Student: The target is a helix-turn-helix domain-containing protein from Neisseriaceae. Its surface mixes charged and polar side chains with small hydrophobic patches, so how can an antibody Fv make up for the water it displaces? These are the sequences.

Target: MMNDLEIGYTPRNLKFIRQNSGKTQKEIADVLEVALITVQRWEMPVNVNSHVDMPYKKWLEFIEHFK

Starting design: VH: EVKLDETGGGLVQPGRPMKLSCVASGFTMDDMFINWVRQSPEKGLEWVAQIGTEYFDYETYYSDSVKGRFTISRDDSKSSVYLQMNNLRAEDMGIYYCTSNNDDIHYWGQGTLVTVSA VL: DVVMTQTPLSLPVSLGDQASISCRSSQSLEDYGGETFNHWYLQKPGQSPKLLIYKSYNRVSGVPDRFSGSGSGTDFTLKISRVEAEDLGVYFCSQTLHVVETFGGGTKLEIK

Predicted starting complex, target first:
Amino acid sequence: MMNDLEIGYTPRNLKFIRQNSGKTQKEIADVLEVALITVQRWEMPVNVNSHVDMPYKKWLEFIEHFK
Amino acid sequence: EVKLDETGGGLVQPGRPMKLSCVASGFTMDDMFINWVRQSPEKGLEWVAQIGTEYFDYETYYSDSVKGRFTISRDDSKSSVYLQMNNLRAEDMGIYYCTSNNDDIHYWGQGTLVTVSA
Amino acid sequence: DVVMTQTPLSLPVSLGDQASISCRSSQSLEDYGGETFNHWYLQKPGQSPKLLIYKSYNRVSGVPDRFSGSGSGTDFTLKISRVEAEDLGVYFCSQTLHVVETFGGGTKLEIK
């Protein structure tokens, strides 16, 4: 838990923290005011063409809401 | 060349179940999100359900109108997606489309008609 | 739920005319990054809907450049600069920011 927050955003960290908190990607999207597809792209592996990096500001919002 | 082919529609009595199938050909659906969207004269186009990829542990989402009654599932080895519809109501009547998307790729099938009548 | 309201419901035109279809959403379709999640479809008679424009401005490959999308926030427009016979059908707007997707009621483009 502490290690994930200290190393910041990766697709794997986002997915892991979200799933362990019992939240769906849609619930994350609603809270962060982004499209569901955007959260899906943030969690995709970096080597997939549809991957999009999560903005640092959104990562901080996510950690604040779902830590 | 690319096809999504829906089957399983027909006439069903209110309260009864029905299962729709969708077979993908001409592309690999394994890394695509799959949806069911329905169309009726009264309500127009309505998204019904979505199922994610294996990477997302096949997470599912449902519209409020079908939650608890419908189940979406997929079998990537058969290039197939299913919609199990239980306790059908008159408002569920319409043409059901299977759709798939990944970024700019967005495929729609031809649809299968579901008629709910006493 | 996000309501998508299209106007007009029916749009009779002559071939070669410009056509303009409006879509208004009950909530902003712009995310914090400034991207806009409005989309446009054409459904020709006897066919399923086909995507024309995604994220308000982007034409799908193969869609003629006489189709253009514009707008932001809650107000969006699809324009056809010179209507051709193959453009006839029902146009739908949609949004994908809130819920997975919701659709407008449609606008029938028909030749007068």

Tutor: It has to match both shape and chemistry. Every structure and outcome here is computed, not measured. Binder residues carry HC or LC for heavy or light chain, the others belong to the target, and numbering is sequential along each chain. Each round is compared with the parent, the best design so far.

Student: What's HC Y55->K / LC L97->I likely to do to binding?

Tutor: It's predicted to diminish it. CDR-H2 trades a ring for a positive charge, and CDR-L3 gets a differently branched side chain. Neither design has a reliable placement on the target, so contacts can't explain the loss.

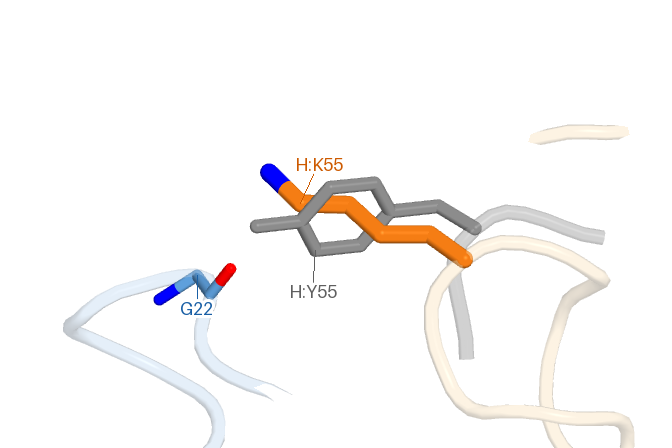
HC Y55->K near target G22, with the old binder laid onto the new pose, the old side chain gray, the new one orange and the target blue. Throughout, dashed lines are the polar contacts of just the one model drawn; the text follows the consensus of the predictions, so the two can differ.

Student: True or false: HC F33->Q / HC Y55->L / HC D103->E would outperform the parent.

Tutor: False, it's predicted to underperform. CDR-H1 and CDR-H2 each lose a ring and a CDR-H3 acid lengthens, but again there's no dependable complex to interpret.

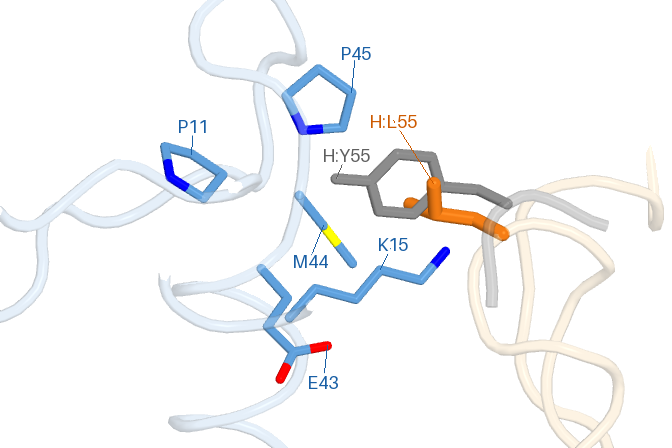
HC Y55->L beside target K15, E43, M44 and P45.

Student: Is HC D103->V / LC T96->I / LC E101->R predicted to bind more strongly?

Tutor: No, it's expected to bind more weakly. The CDR3 loops lose two acids and a hydroxyl, and the docking remains too uncertain to say which matters. The starting design is still the parent.

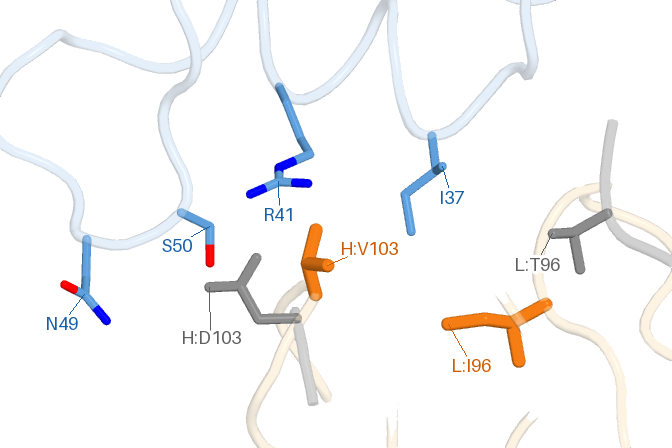
HC D103->V and LC T96->I with target I37, R41, N49 and S50.

Student: What's HC F33->Y / LC L97->R likely to do?

Tutor: It's expected to enhance binding, and it becomes the parent. A defined complex now emerges. HC Y33 hydrogen-bonds to target Q25 and rests against Q40 and M44. LC R97 lies along V34 and A35 and hydrogen-bonds to the backbone of E33 and V34, which leucine's side chain cannot do. Either change could be responsible.

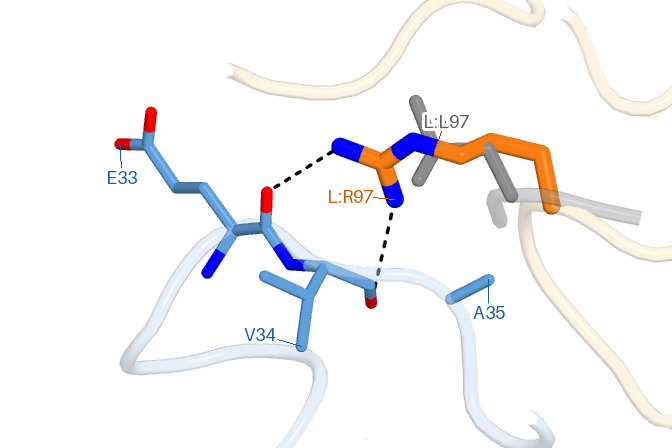
LC L97->R beside target E33, V34 and A35.

Student: True or false: LC E35->Y / LC R97->D / LC V99->A would beat this parent.

Tutor: False, it's predicted to fall far short, with no settled binding mode. LC E35 and LC V99 have no steady partners in the parent, so suspicion falls on LC D97, whose carboxylate can't donate arginine's hydrogen bonds.

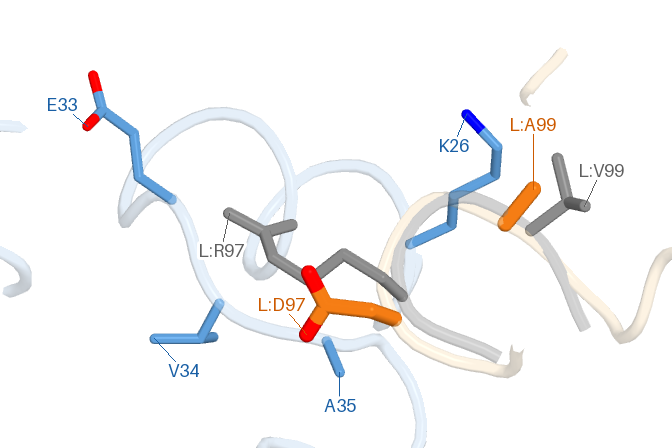
LC R97->D and LC V99->A, laid onto the parent's pose, near target K26, E33, V34 and A35.

Student: Is HC Y55->E / HC D103->L predicted to bind more tightly?

Tutor: No, it's modelled to bind far more weakly, and its placement becomes uncertain. In the parent, HC Y55 sits against target K15 and P45 and hydrogen-bonds to the E43 backbone, while HC D103 forms a salt bridge with R41. Losing the ring, the charge pair or both could explain the drop.

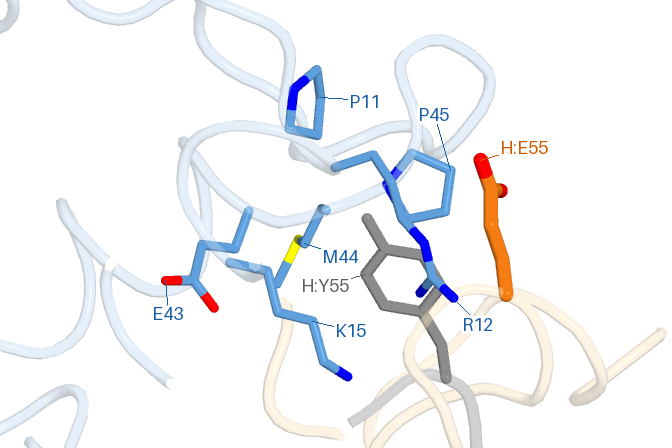
HC Y55->E among target K15, E43, M44 and P45.

Student: How is HC Y55->E / HC E59->H / LC K55->R likely to affect binding?

Tutor: It's predicted to diminish it sharply, leaving no clear docking. The same ring goes, along with the CDR-H2 acid that pairs with target R18 and hydrogen-bonds to Q19. In CDR-L2, arginine keeps a positive charge where LC K55 already sits close to the positive R41.

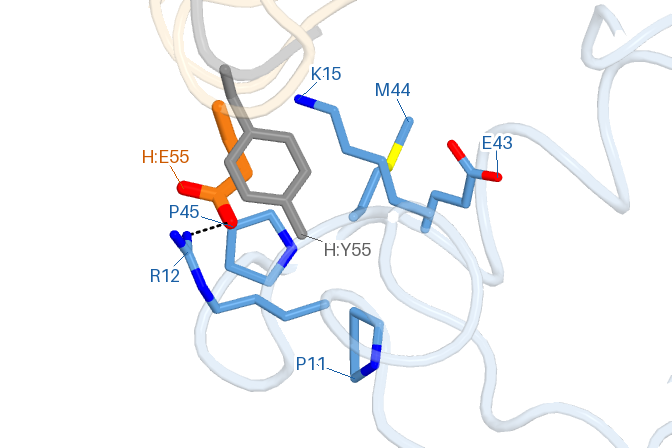
HC Y55->E with target P11, R12, K15 and P45.

Student: True or false: HC Y33->S / LC T96->F would bind better than the parent.

Tutor: False, it's expected to bind far worse, and no trustworthy complex forms. Serine keeps a hydroxyl but is probably too short to reach target Q25 or cover Q40 and M44. Phenylalanine may also crowd the spot where LC T96 just grazes A35 and L36.

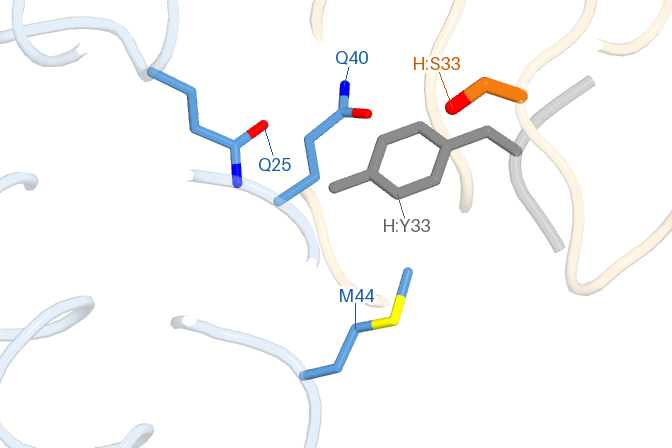
HC Y33->S facing target Q25, Q40 and M44.

Student: Is HC Y33->F / LC Y32->R predicted to bind more strongly?

Tutor: No, it's computed to bind much more weakly, without a defined pose. HC 33 loses the hydroxyl that bonds to target Q25. In CDR-L1, a ring nestled against V34, P55 and K58 becomes a cation that K58 may repel. This round can't separate the two effects.

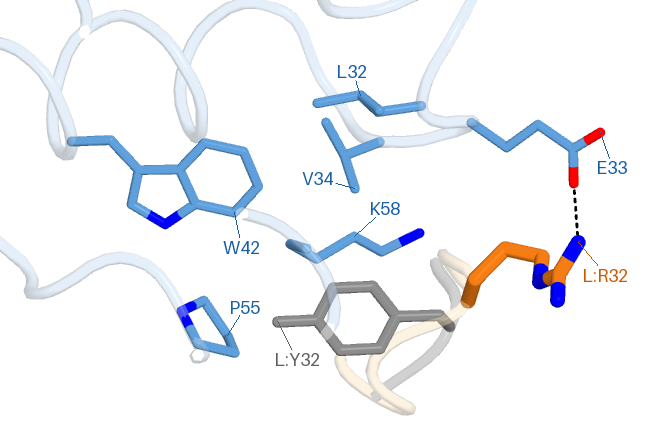
LC Y32->R near target V34, W42, P55 and K58.

Student: What's HC Y55->L / LC R97->E / LC H98->N likely to do?

Tutor: It's expected to diminish binding greatly, with the docking again unresolved. LC H98 only brushes target K26 and D30. The likelier causes are the lost HC Y55 ring and an acid at LC 97, which can't donate to the backbone and may be repelled by E33.

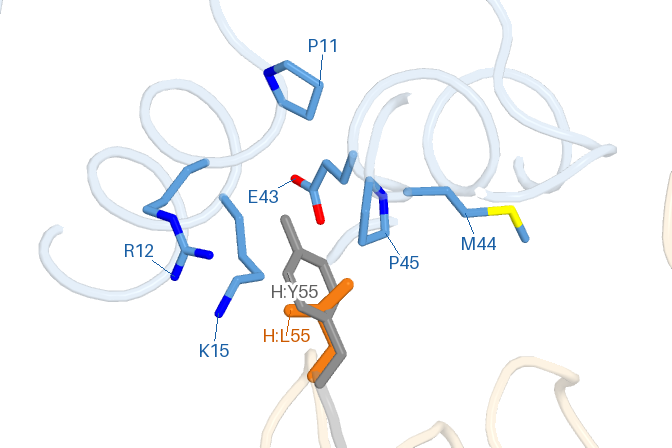
HC Y55->L, laid onto the parent's pose, beside target K15, E43, M44 and P45.

Student: True or false: HC D31->N / LC D31->E / LC V99->L would outperform the parent.

Tutor: True, it's predicted to, and all three changes carry forward. LC D31 hardly reaches target E33 and T38. One methylene longer, LC E31 hydrogen-bonds to T38 and the A35 backbone and presses against V34, so reach plausibly helps. HC N31 also picks up V48, and LC L99 skims K26 and L36, so no single change gets the credit. Elsewhere, framework HC Y61 shifts its hydrogen bond from Q25 to the K26 backbone, and HC E59 releases Q19.

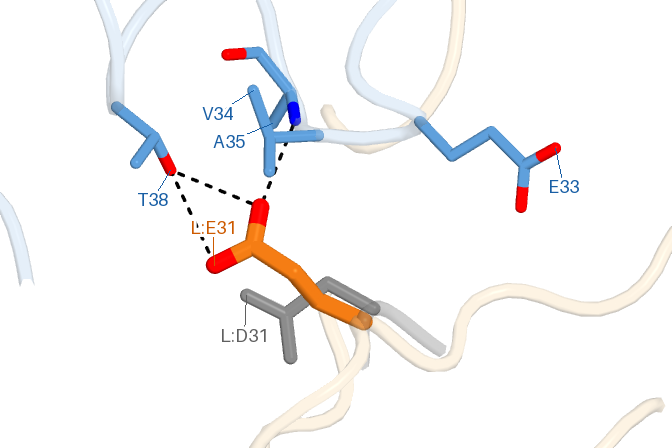
LC D31->E with target E33, V34, A35 and T38.

Student: Is HC F56->N / HC N102->W predicted to bind more strongly?

Tutor: Yes, it appears to, and it becomes the parent. HC 56 trades a ring touching target K15, Q25, E43 and M44 for an amide that hydrogen-bonds to Q25. In CDR-H3, HC N102 only grazes R41 and S50, whereas tryptophan lies against both and I37. HC D57 also gains a salt bridge with K15. The gain may come from having a polar group at a polar patch and bulk where there's room.

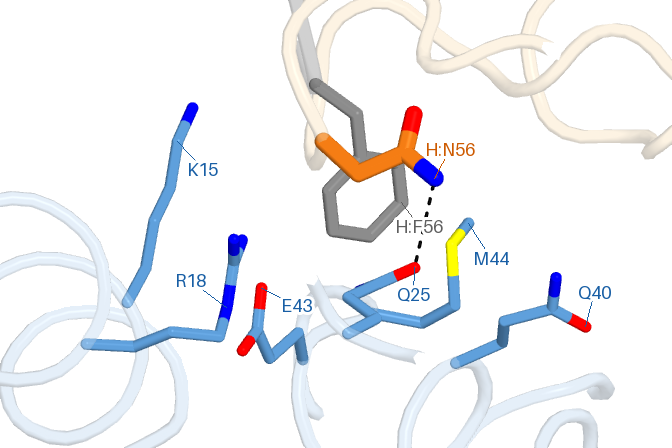
HC F56->N among target K15, Q25, E43 and M44.

Student: What's the likely effect of HC Y33->D / HC D57->E / LC R97->K?

Tutor: It's predicted to bind much more weakly, though it still docks. HC D33 hydrogen-bonds to target Q40 but gives up the ring's packing and the Q25 bond. LC K97 keeps the backbone bond to E33 and loses the one to V34. HC E57 preserves the links to K15 and Q19. Putting a charge in place of the ring seems the most probable cost.

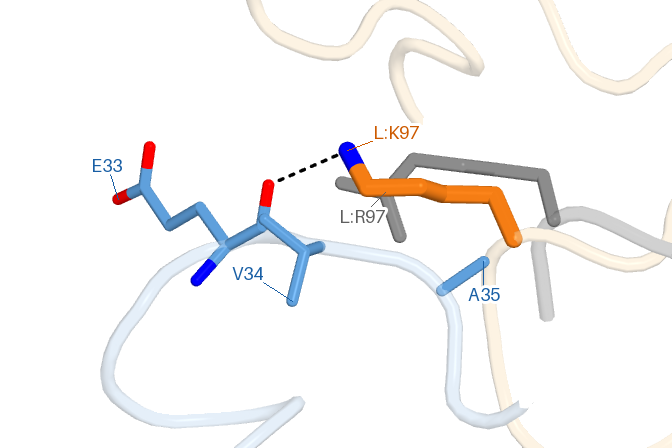
LC R97->K beside target E33, V34 and A35.

Student: True or false: HC T53->I / HC E59->S would improve on the parent.

Tutor: False, it's modelled to underperform. In CDR-H2, isoleucine turns a glancing contact with target M44 into real packing. But serine forfeits the R18 salt bridge, the T24 contact and the bond to the Q25 backbone, which probably outweighs that gain.

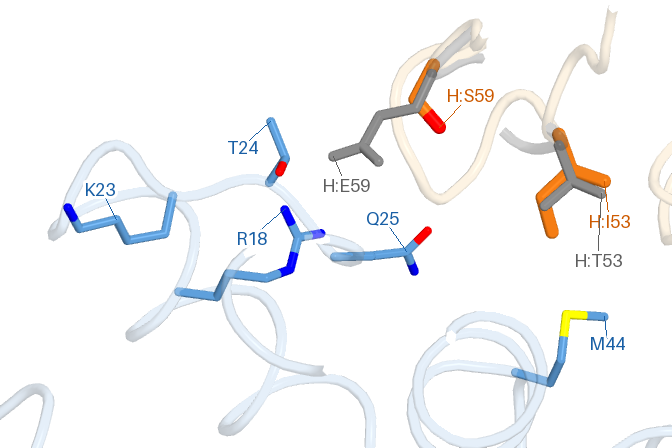
HC E59->S and HC T53->I with target R18, T24, Q25 and M44.

Student: Is HC N56->Q / LC E31->M predicted to bind more tightly?

Tutor: No, it's expected to bind far more weakly, with no reliable placement. Methionine has length but lacks the carboxylate that bonds to target T38 and the A35 backbone. Glutamine keeps the amide at HC 56 but may overshoot Q25.

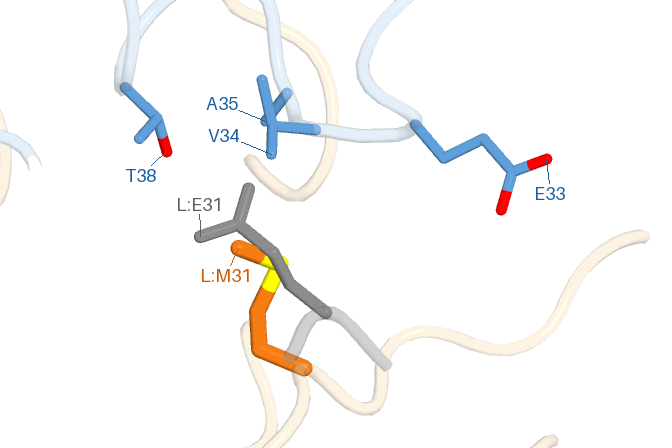
LC E31->M, laid onto the parent's pose, near target V34, A35 and T38.

Student: What's HC Y33->F / LC T36->N likely to do to binding?

Tutor: It's predicted to enhance it, and both changes are kept. HC F33 gives up the bond to target Q25 but now fits against I37, R41, M44 and S50 as well as Q40. LC 36, in CDR-L1, has no steady contact before or after, so broader packing is the likelier explanation, even though LC R97 loses its V34 backbone bond. This suggests that LC Y32->R drives the earlier drop involving HC Y33->F, although the parents differ.

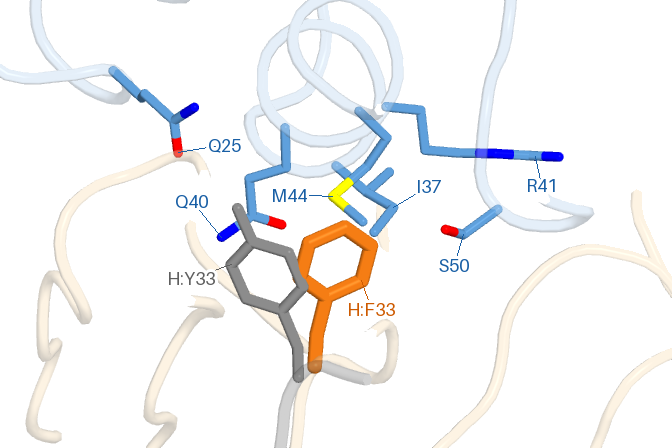
HC Y33->F among target Q25, I37, Q40, R41, M44 and S50.

Student: True or false: HC D103->W / LC E31->R would outperform that parent.

Tutor: False, it's predicted to do far worse and has no well-defined complex. Tryptophan removes the salt bridge with target R41, and arginine puts hydrogen-bond donors where T38 and the A35 backbone apparently suit an acceptor.

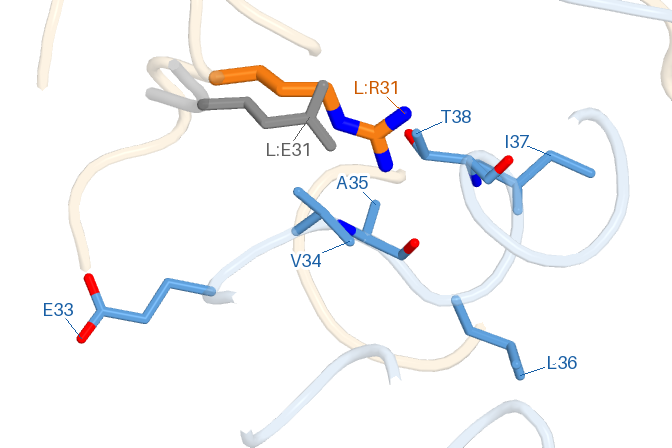
LC E31->R, laid onto the parent's pose, beside target E33, V34, A35 and T38.

Student: Which design comes out best overall?

Tutor: The one carrying HC D31->N / HC F56->N / HC N102->W / LC D31->E / LC T36->N / LC L97->R / LC V99->L, with HC 33 back at phenylalanine. It's predicted to bind far better than the start, through a confidently modelled interface.

Its sequence: VH: EVKLDETGGGLVQPGRPMKLSCVASGFTMDNMFINWVRQSPEKGLEWVAQIGTEYNDYETYYSDSVKGRFTISRDDSKSSVYLQMNNLRAEDMGIYYCTSNWDDIHYWGQGTLVTVSA VL: DVVMTQTPLSLPVSLGDQASISCRSSQSLEEYGGENFNHWYLQKPGQSPKLLIYKSYNRVSGVPDRFSGSGSGTDFTLKISRVEAEDLGVYFCSQTRHLVETFGGGTKLEIK

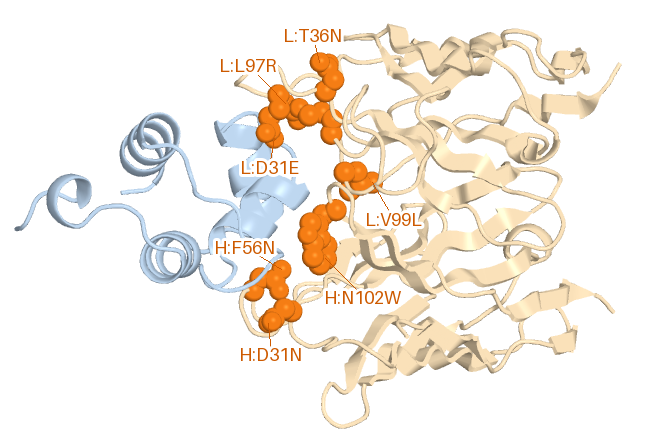
The whole final complex, with the target pale blue, the binder pale orange and the side chains that differ from the start as orange spheres.

Student: So what does this target want from a binder?

Tutor: The predictions favor acids facing its basic residues: HC D57 at K15, HC E59 at R18 and HC D103 at R41. They favor rings for packing, with HC F33 and HC W102 around R41 and S50, HC Y55 on M44 and P45, and LC Y32 on V34, P55 and K58. They also favor hydrogen-bonding groups of suitable reach: LC R97 donating to the E33 backbone, LC E31 accepting from T38 and the A35 backbone, and HC N56 meeting Q25.

They disfavor removing those acids, swapping those rings for small or charged side chains, and putting an acid at LC 97 or a basic or nonpolar residue at LC 31. Because every round combines changes, each of these preferences is an inference.